# Mutational analysis of a minibinder designed against dihydrofolate reductase

Target, dihydrofolate reductase: MNLILAADENWAIGNKGDLLCHLSGDLKYFKKTTTGHTVIMGRKTLESLPGKKGLSGRKNVVLTRDENFSAEGVDTICHSIEELMQVLKDDDNAFVIGGAKVYEQLLPLCDTCYITKIYGKFPADAYFVNMDEMKEFRVTWQDELMEDNGIKYRFMKYERQ

Starting minibinder: MTAEELFKIFRKPNNNGEKEKAKDVVSLTKRERKKAPKKELKTFDSYLELMKAYLDVFLGVPL

All structures and changes in binding described here were computed predictions, and none was confirmed by measurement.

## Trial 1: F7R, N16S, L50Y

Binding was examined for the F7R/N16S/L50Y variant, and the prediction was a large loss relative to the parent, here the starting design. Binder F7 and L50 had both rested on target H22, L50 also meeting L23 and S24, while binder N16 only grazed target G51. The variant could not be placed reliably, leaving the individual effects unresolved.

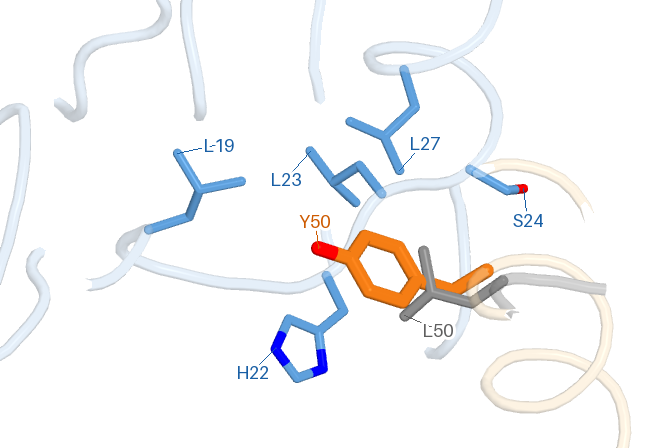
L50Y near target L19, H22, L23, S24 and L27, with the old side chain gray, the new one orange and target residues blue. These views use one predicted model apiece and draw its polar contacts as dashes; a bond that most other predictions lack is treated as absent in the text.

## Trial 2: T43K, E49R, F58L

The T43K, E49R and F58L mutations seemed to hurt predicted binding. In the parent, T43 skimmed target N149, E49 formed a salt bridge with target K28, and F58 covered target L27, L49, P50 and L55. Charge repulsion and reduced hydrophobic coverage were plausible causes, but the variant's placement was uncertain.

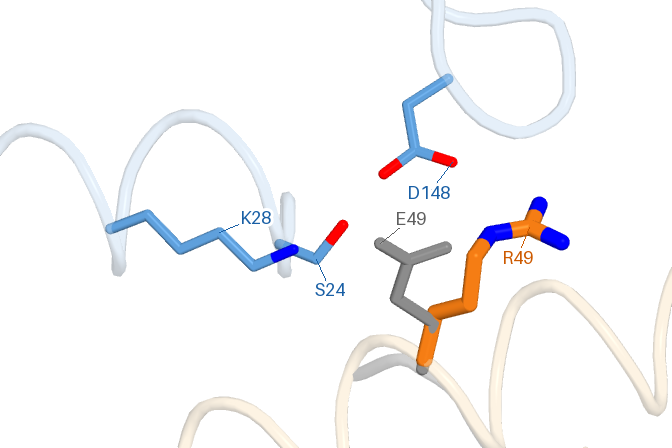
E49R, overlaid on the parent's pose, with target S24, K28 and D148.

## Trial 3: E18D, G60D

With E18D and G60D on the binder, predicted binding went up, and this variant became the parent. Position 18 made no lasting contact with either side chain. D60 hydrogen-bonded to target S56, which glycine had hardly reached, making it the likelier contributor, although it was not tested alone. Elsewhere, binder N16 and D56 gained contacts with target P50 and K31, respectively, while hydrogen bonds to target D148 and R58 disappeared.

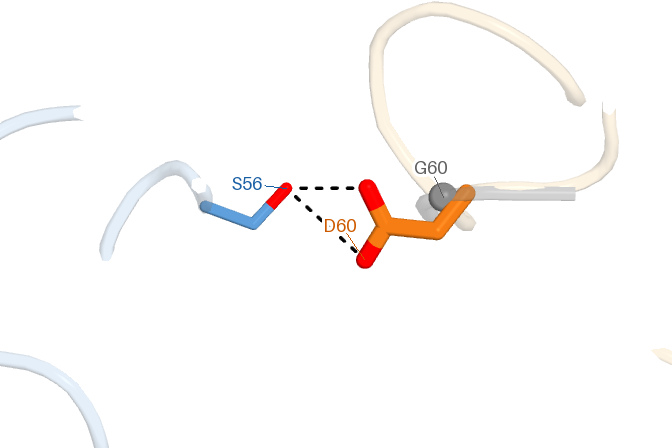
G60D beside target S56.

## Trial 4: D60N

For the D60N variant, computed binding was at parity with the parent, which was retained. Asparagine preserved the hydrogen bond to target S56, suggesting that a polar partner for this hydroxyl mattered more than a negative charge.

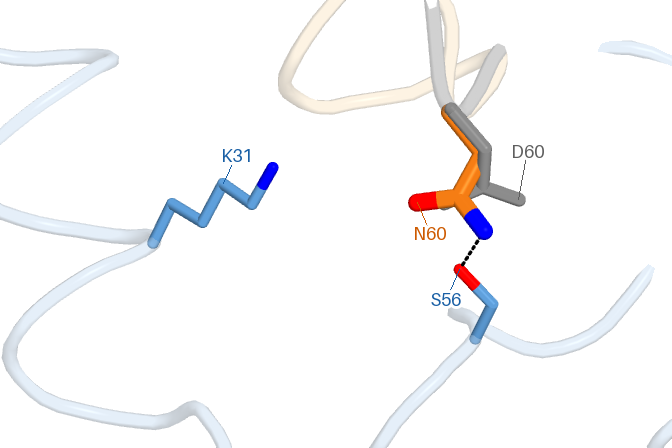
D60N with target K31 and S56.

## Trial 5: L50E

The L50E mutation appeared to hurt predicted binding severely. Leucine had lain against target H22, L23 and S24, whereas glutamate yielded no dependable model of the complex. A likely reason was the cost of stripping water from a carboxylate at a site suited to nonpolar packing.

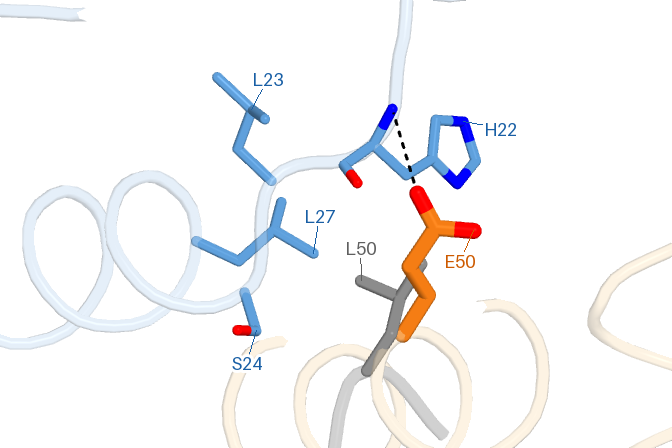
L50E with target H22, L23, S24 and L27.

## Trial 6: A53I, D56Y, F58I

With A53I, D56Y and F58I on the binder, predicted binding fell far below the parent's. Binder A53 had fitted against target S24, L27 and K28, D56 had paired with target K31, and F58 had contacted target L27, P50 and L55. Crowding, loss of a salt bridge or removal of the phenylalanine ring could each have contributed, but no reliable binding geometry emerged.

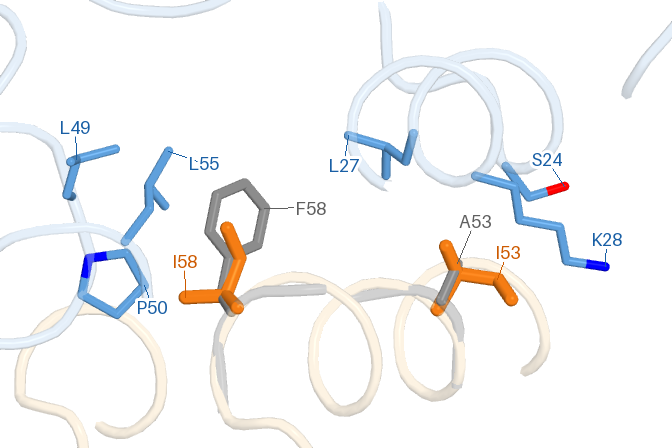
F58I and A53I with target S24, L27, K28, L49, P50 and L55.

## Trial 7: N16Y, A53I

Binding was modelled for the N16Y/A53I variant, and the result was a loss relative to the parent. Y16 kept the contact with target P50 and added target L49 and the S48 backbone, while I53 retained alanine's partners. However, binder E49 lost its salt bridge to target K28, and binder L50 left target L23. The bulkier isoleucine may have shifted the binder's third helix.

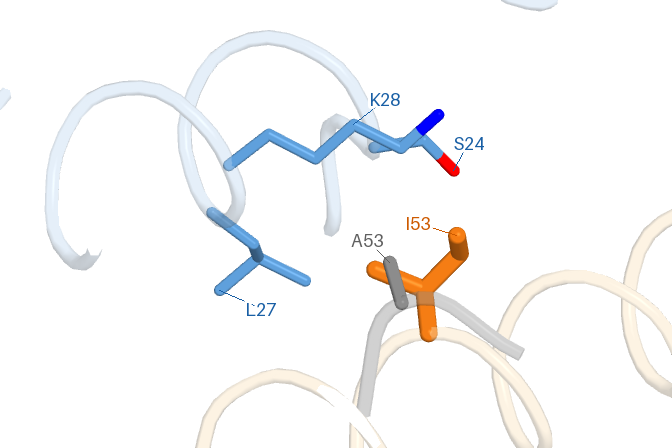
A53I with target S24, L27 and K28.

## Trial 8: L50V

The L50V mutation seemed to help predicted binding greatly and was carried forward. Valine stayed against target H22 and S24 but gave up L23. Binder N16 left target P50 as binder L59 reached it, and hydrogen bonds appeared from binder S46 to target D148 and between the backbones of binder N15 and target G51. A compact nonpolar residue probably let the helix seat better than leucine, tyrosine or glutamate allowed.

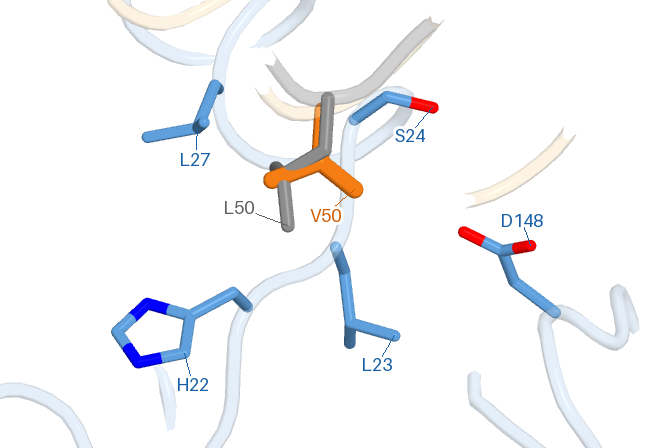
L50V with target H22, L23, S24, L27 and D148.

## Trial 9: S46H

With S46H on the binder, predicted binding was down against the parent. Serine had hydrogen-bonded to target D148 and N149; histidine bonded to D148 and the target H22 backbone and leaned on N149. The larger ring may have disturbed the fit elsewhere, since binder R11, N15 and V50 lost contacts with target H22, G51 and S24, respectively.

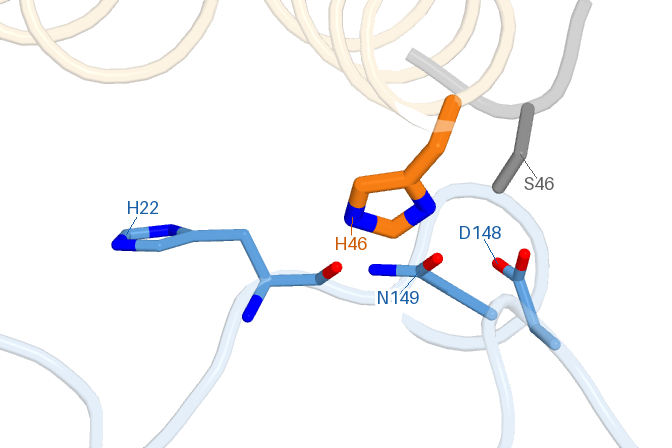
S46H with target H22, D148 and N149.

## Trial 10: N16A, S46H

Binding was examined for the N16A/S46H variant, and the prediction was parity with the parent, which was kept. Binder position 16 remained peripheral, brushing target P50 instead of G51. H46 again engaged target D148 and N149, with the same losses elsewhere as in trial 9. The contacts did not explain why adding N16A offset the penalty.

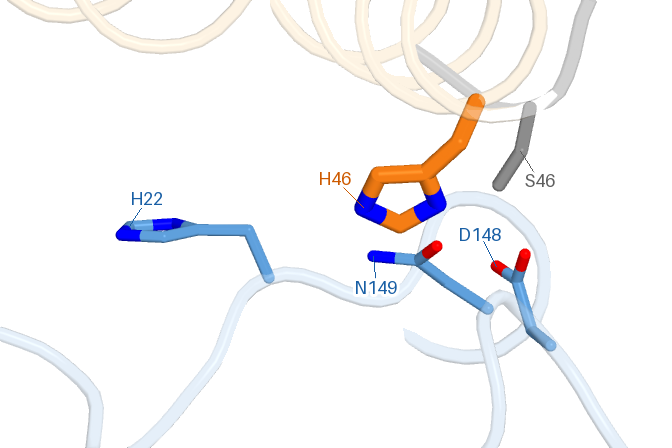
S46H in the double mutant, with target H22, D148 and N149.

## Trial 11: T43S, V50L, L59F

The T43S, V50L and L59F mutations seemed to hurt predicted binding greatly. S43 lost a marginal contact with target N149, and F59 lay on target P50 as leucine had. L50 regained target L23, while the bond between binder S46 and target D148 broke. This mirrored trial 8 and made the return to leucine the likeliest cause.

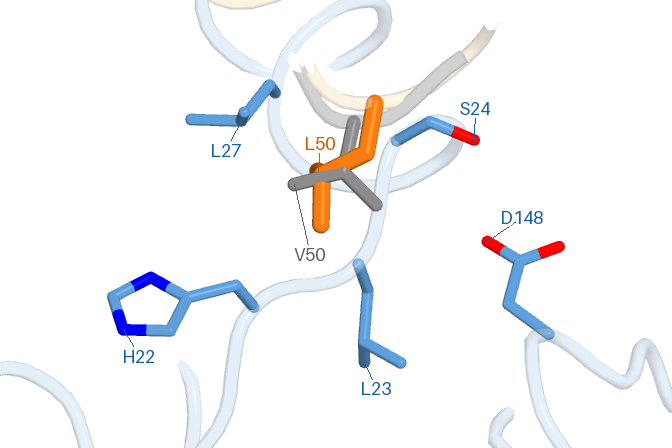
V50L with target H22, L23, S24, L27 and D148.

## Trial 12: Y54V

With Y54V on the binder, predicted binding dropped below the parent's. Tyrosine had hydrogen-bonded to target H22 and packed against H22 and L27, whereas valine met only target P50. Valine apparently lacked the reach and the polar group needed here.

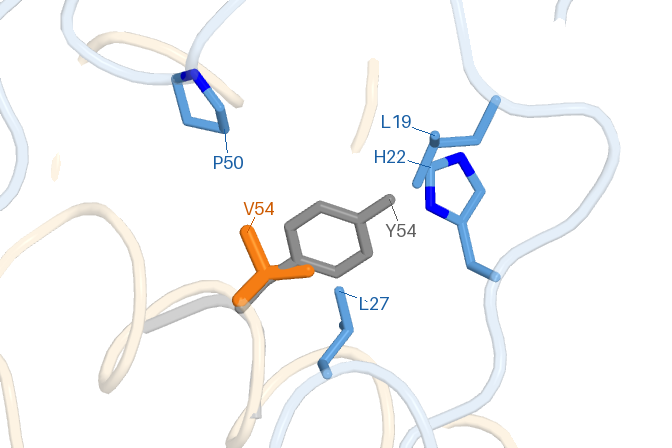
Y54V with target L19, H22, L27 and P50.

## Trial 13: N14L, S46H, L59F

For the N14L/S46H/L59F variant, the computed result was a gain in binding, and it became the parent. Binder N14 had scarcely reached target P50; L14 packed there and formed a backbone hydrogen bond with target G51. F59 extended its coverage from target P50 to G51 and K53, and H46 held target D148 and N149. Binder D60 gained a salt bridge to target K31, although binder F58 left target L27 and L49. Because S46H alone had been unfavorable, the gain probably arose from packing around target P50, but neither N14L nor L59F was isolated.

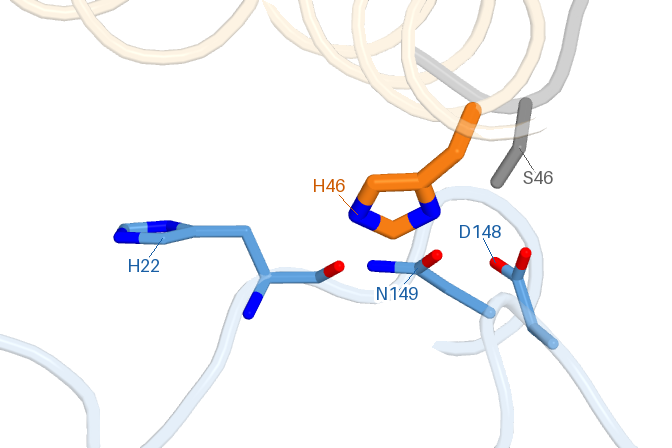
S46H in the triple mutant, with target H22, D148 and N149.

## Trial 14: Y54T

The Y54T mutation appeared to hurt predicted binding. Tyrosine had spanned target H22, L27 and P50, while threonine only grazed L27. Its hydroxyl presumably sat too close to the backbone to replace the hydrogen bond to H22.

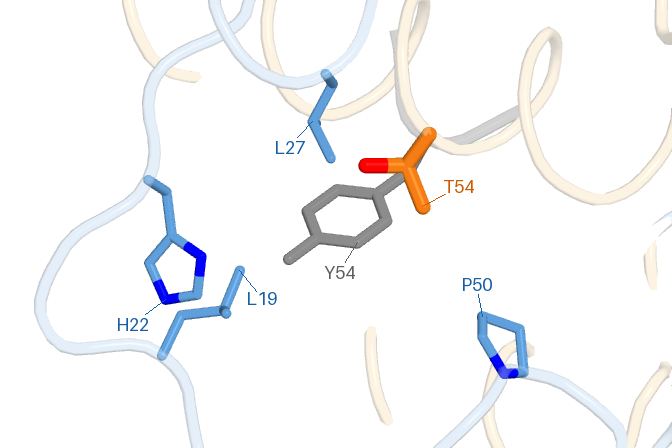
Y54T with target L19, H22, L27 and P50.

## Trial 15: R11H, D56Y

With R11H and D56Y on the binder, predicted binding was flat, and the parent was retained. The respective salt bridges to target D18 and K31 were lost. Y56 kept the backbone hydrogen bond to K31 and lay along target K28 and K31, while binder L63 also reached K28. Packing on the lysines' hydrocarbon segments may have compensated for the missing charge pairs.

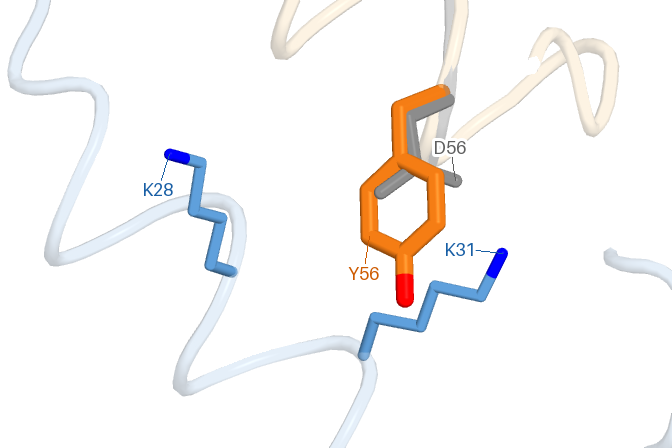
D56Y with target K28 and K31.

## Trial 16: F7M, T43S

Binding was modelled for the F7M/T43S variant, and the result was a loss relative to the parent. M7 still contacted target H22, and S43 gave up only a glancing contact with target N149. The contacts explained little, although a flat ring may suit histidine better than flexible methionine does.

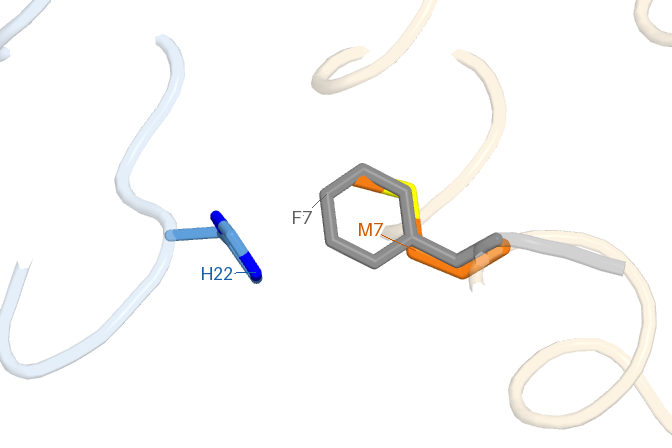
F7M beside target H22.

## Trial 17: E32A

The E32A mutation seemed to do nothing to predicted binding and was not adopted. This position in the binder's second helix had no persistent target contact as either glutamate or alanine.

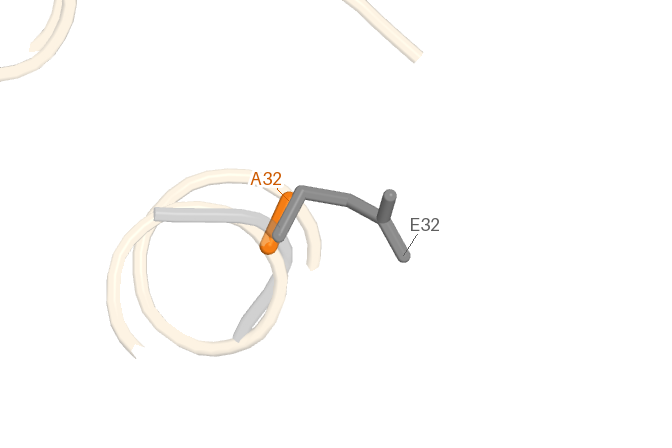
E32A, with no target residue near enough to be drawn.

## Trial 18: L14M, Y54Q, F58Y

With L14M, Y54Q and F58Y on the binder, predicted binding went down. M14 preserved leucine's contacts, and Y58 added target L27 to P50 and L55. Q54 kept target L27 but lost H22 and P50. Given trials 12 and 14, removal of Y54 was the most plausible cause.

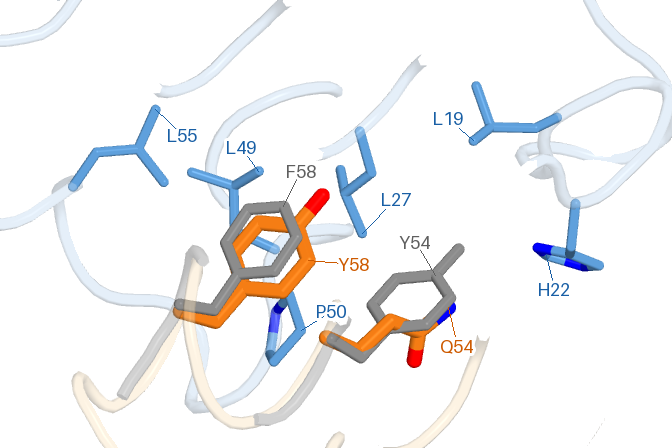
F58Y and Y54Q with target L19, H22, L27, L49, P50 and L55.

## Trial 19: E49S, A53L

Binding was examined for the E49S/A53L variant, and the prediction was a large loss relative to the parent. S49 turned a faint contact with target S24 into a hydrogen bond, and L53 added target K28 to S24 and L27. However, target K31 lost its backbone hydrogen bond with binder D56 and its salt bridge with binder D60. The larger residue at position 53 may have wedged the helix away.

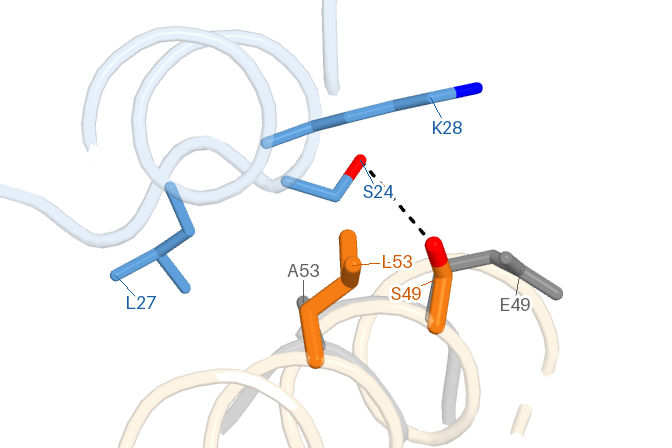
A53L and E49S with target S24, L27 and K28.

## Final design and target preferences

The best design came from trial 13 and carried N14L, E18D, S46H, L50V, L59F and G60D. Its predicted binding was far better than that of the starting design, and its interface was modelled with confidence.

Final sequence: MTAEELFKIFRKPLNNGDKEKAKDVVSLTKRERKKAPKKELKTFDHYLEVMKAYLDVFFDVPL

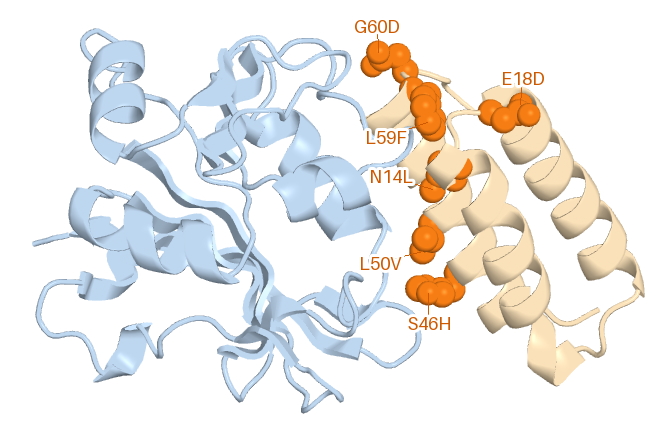
The final complex, with the target pale blue, the binder pale orange and side chains that differ from the start as orange spheres.

The predictions favored a binder helix seated closely against target H22, S24 and L27. On the binder, this meant a compact nonpolar valine at position 50 and a tyrosine at 54 that could both pack and hydrogen-bond, supported by F7, A53 and V57. Hydrophobic side chains at binder positions 14, 58 and 59 covered the target loop around P50. At the polar rim, aspartate and asparagine served about equally at binder position 60, opposite target S56. Binder H46 bonded to target D148 but was no improvement by itself, and the salt bridges of binder R11 and D56 were replaceable in a variant that added packing.

The predictions disfavored glutamate or leucine at binder position 50 and shorter side chains at 54. Every variant that enlarged A53 also fared worse, although each carried other mutations. Extra local contacts were a poor guide when they came at the expense of interactions elsewhere along the helix.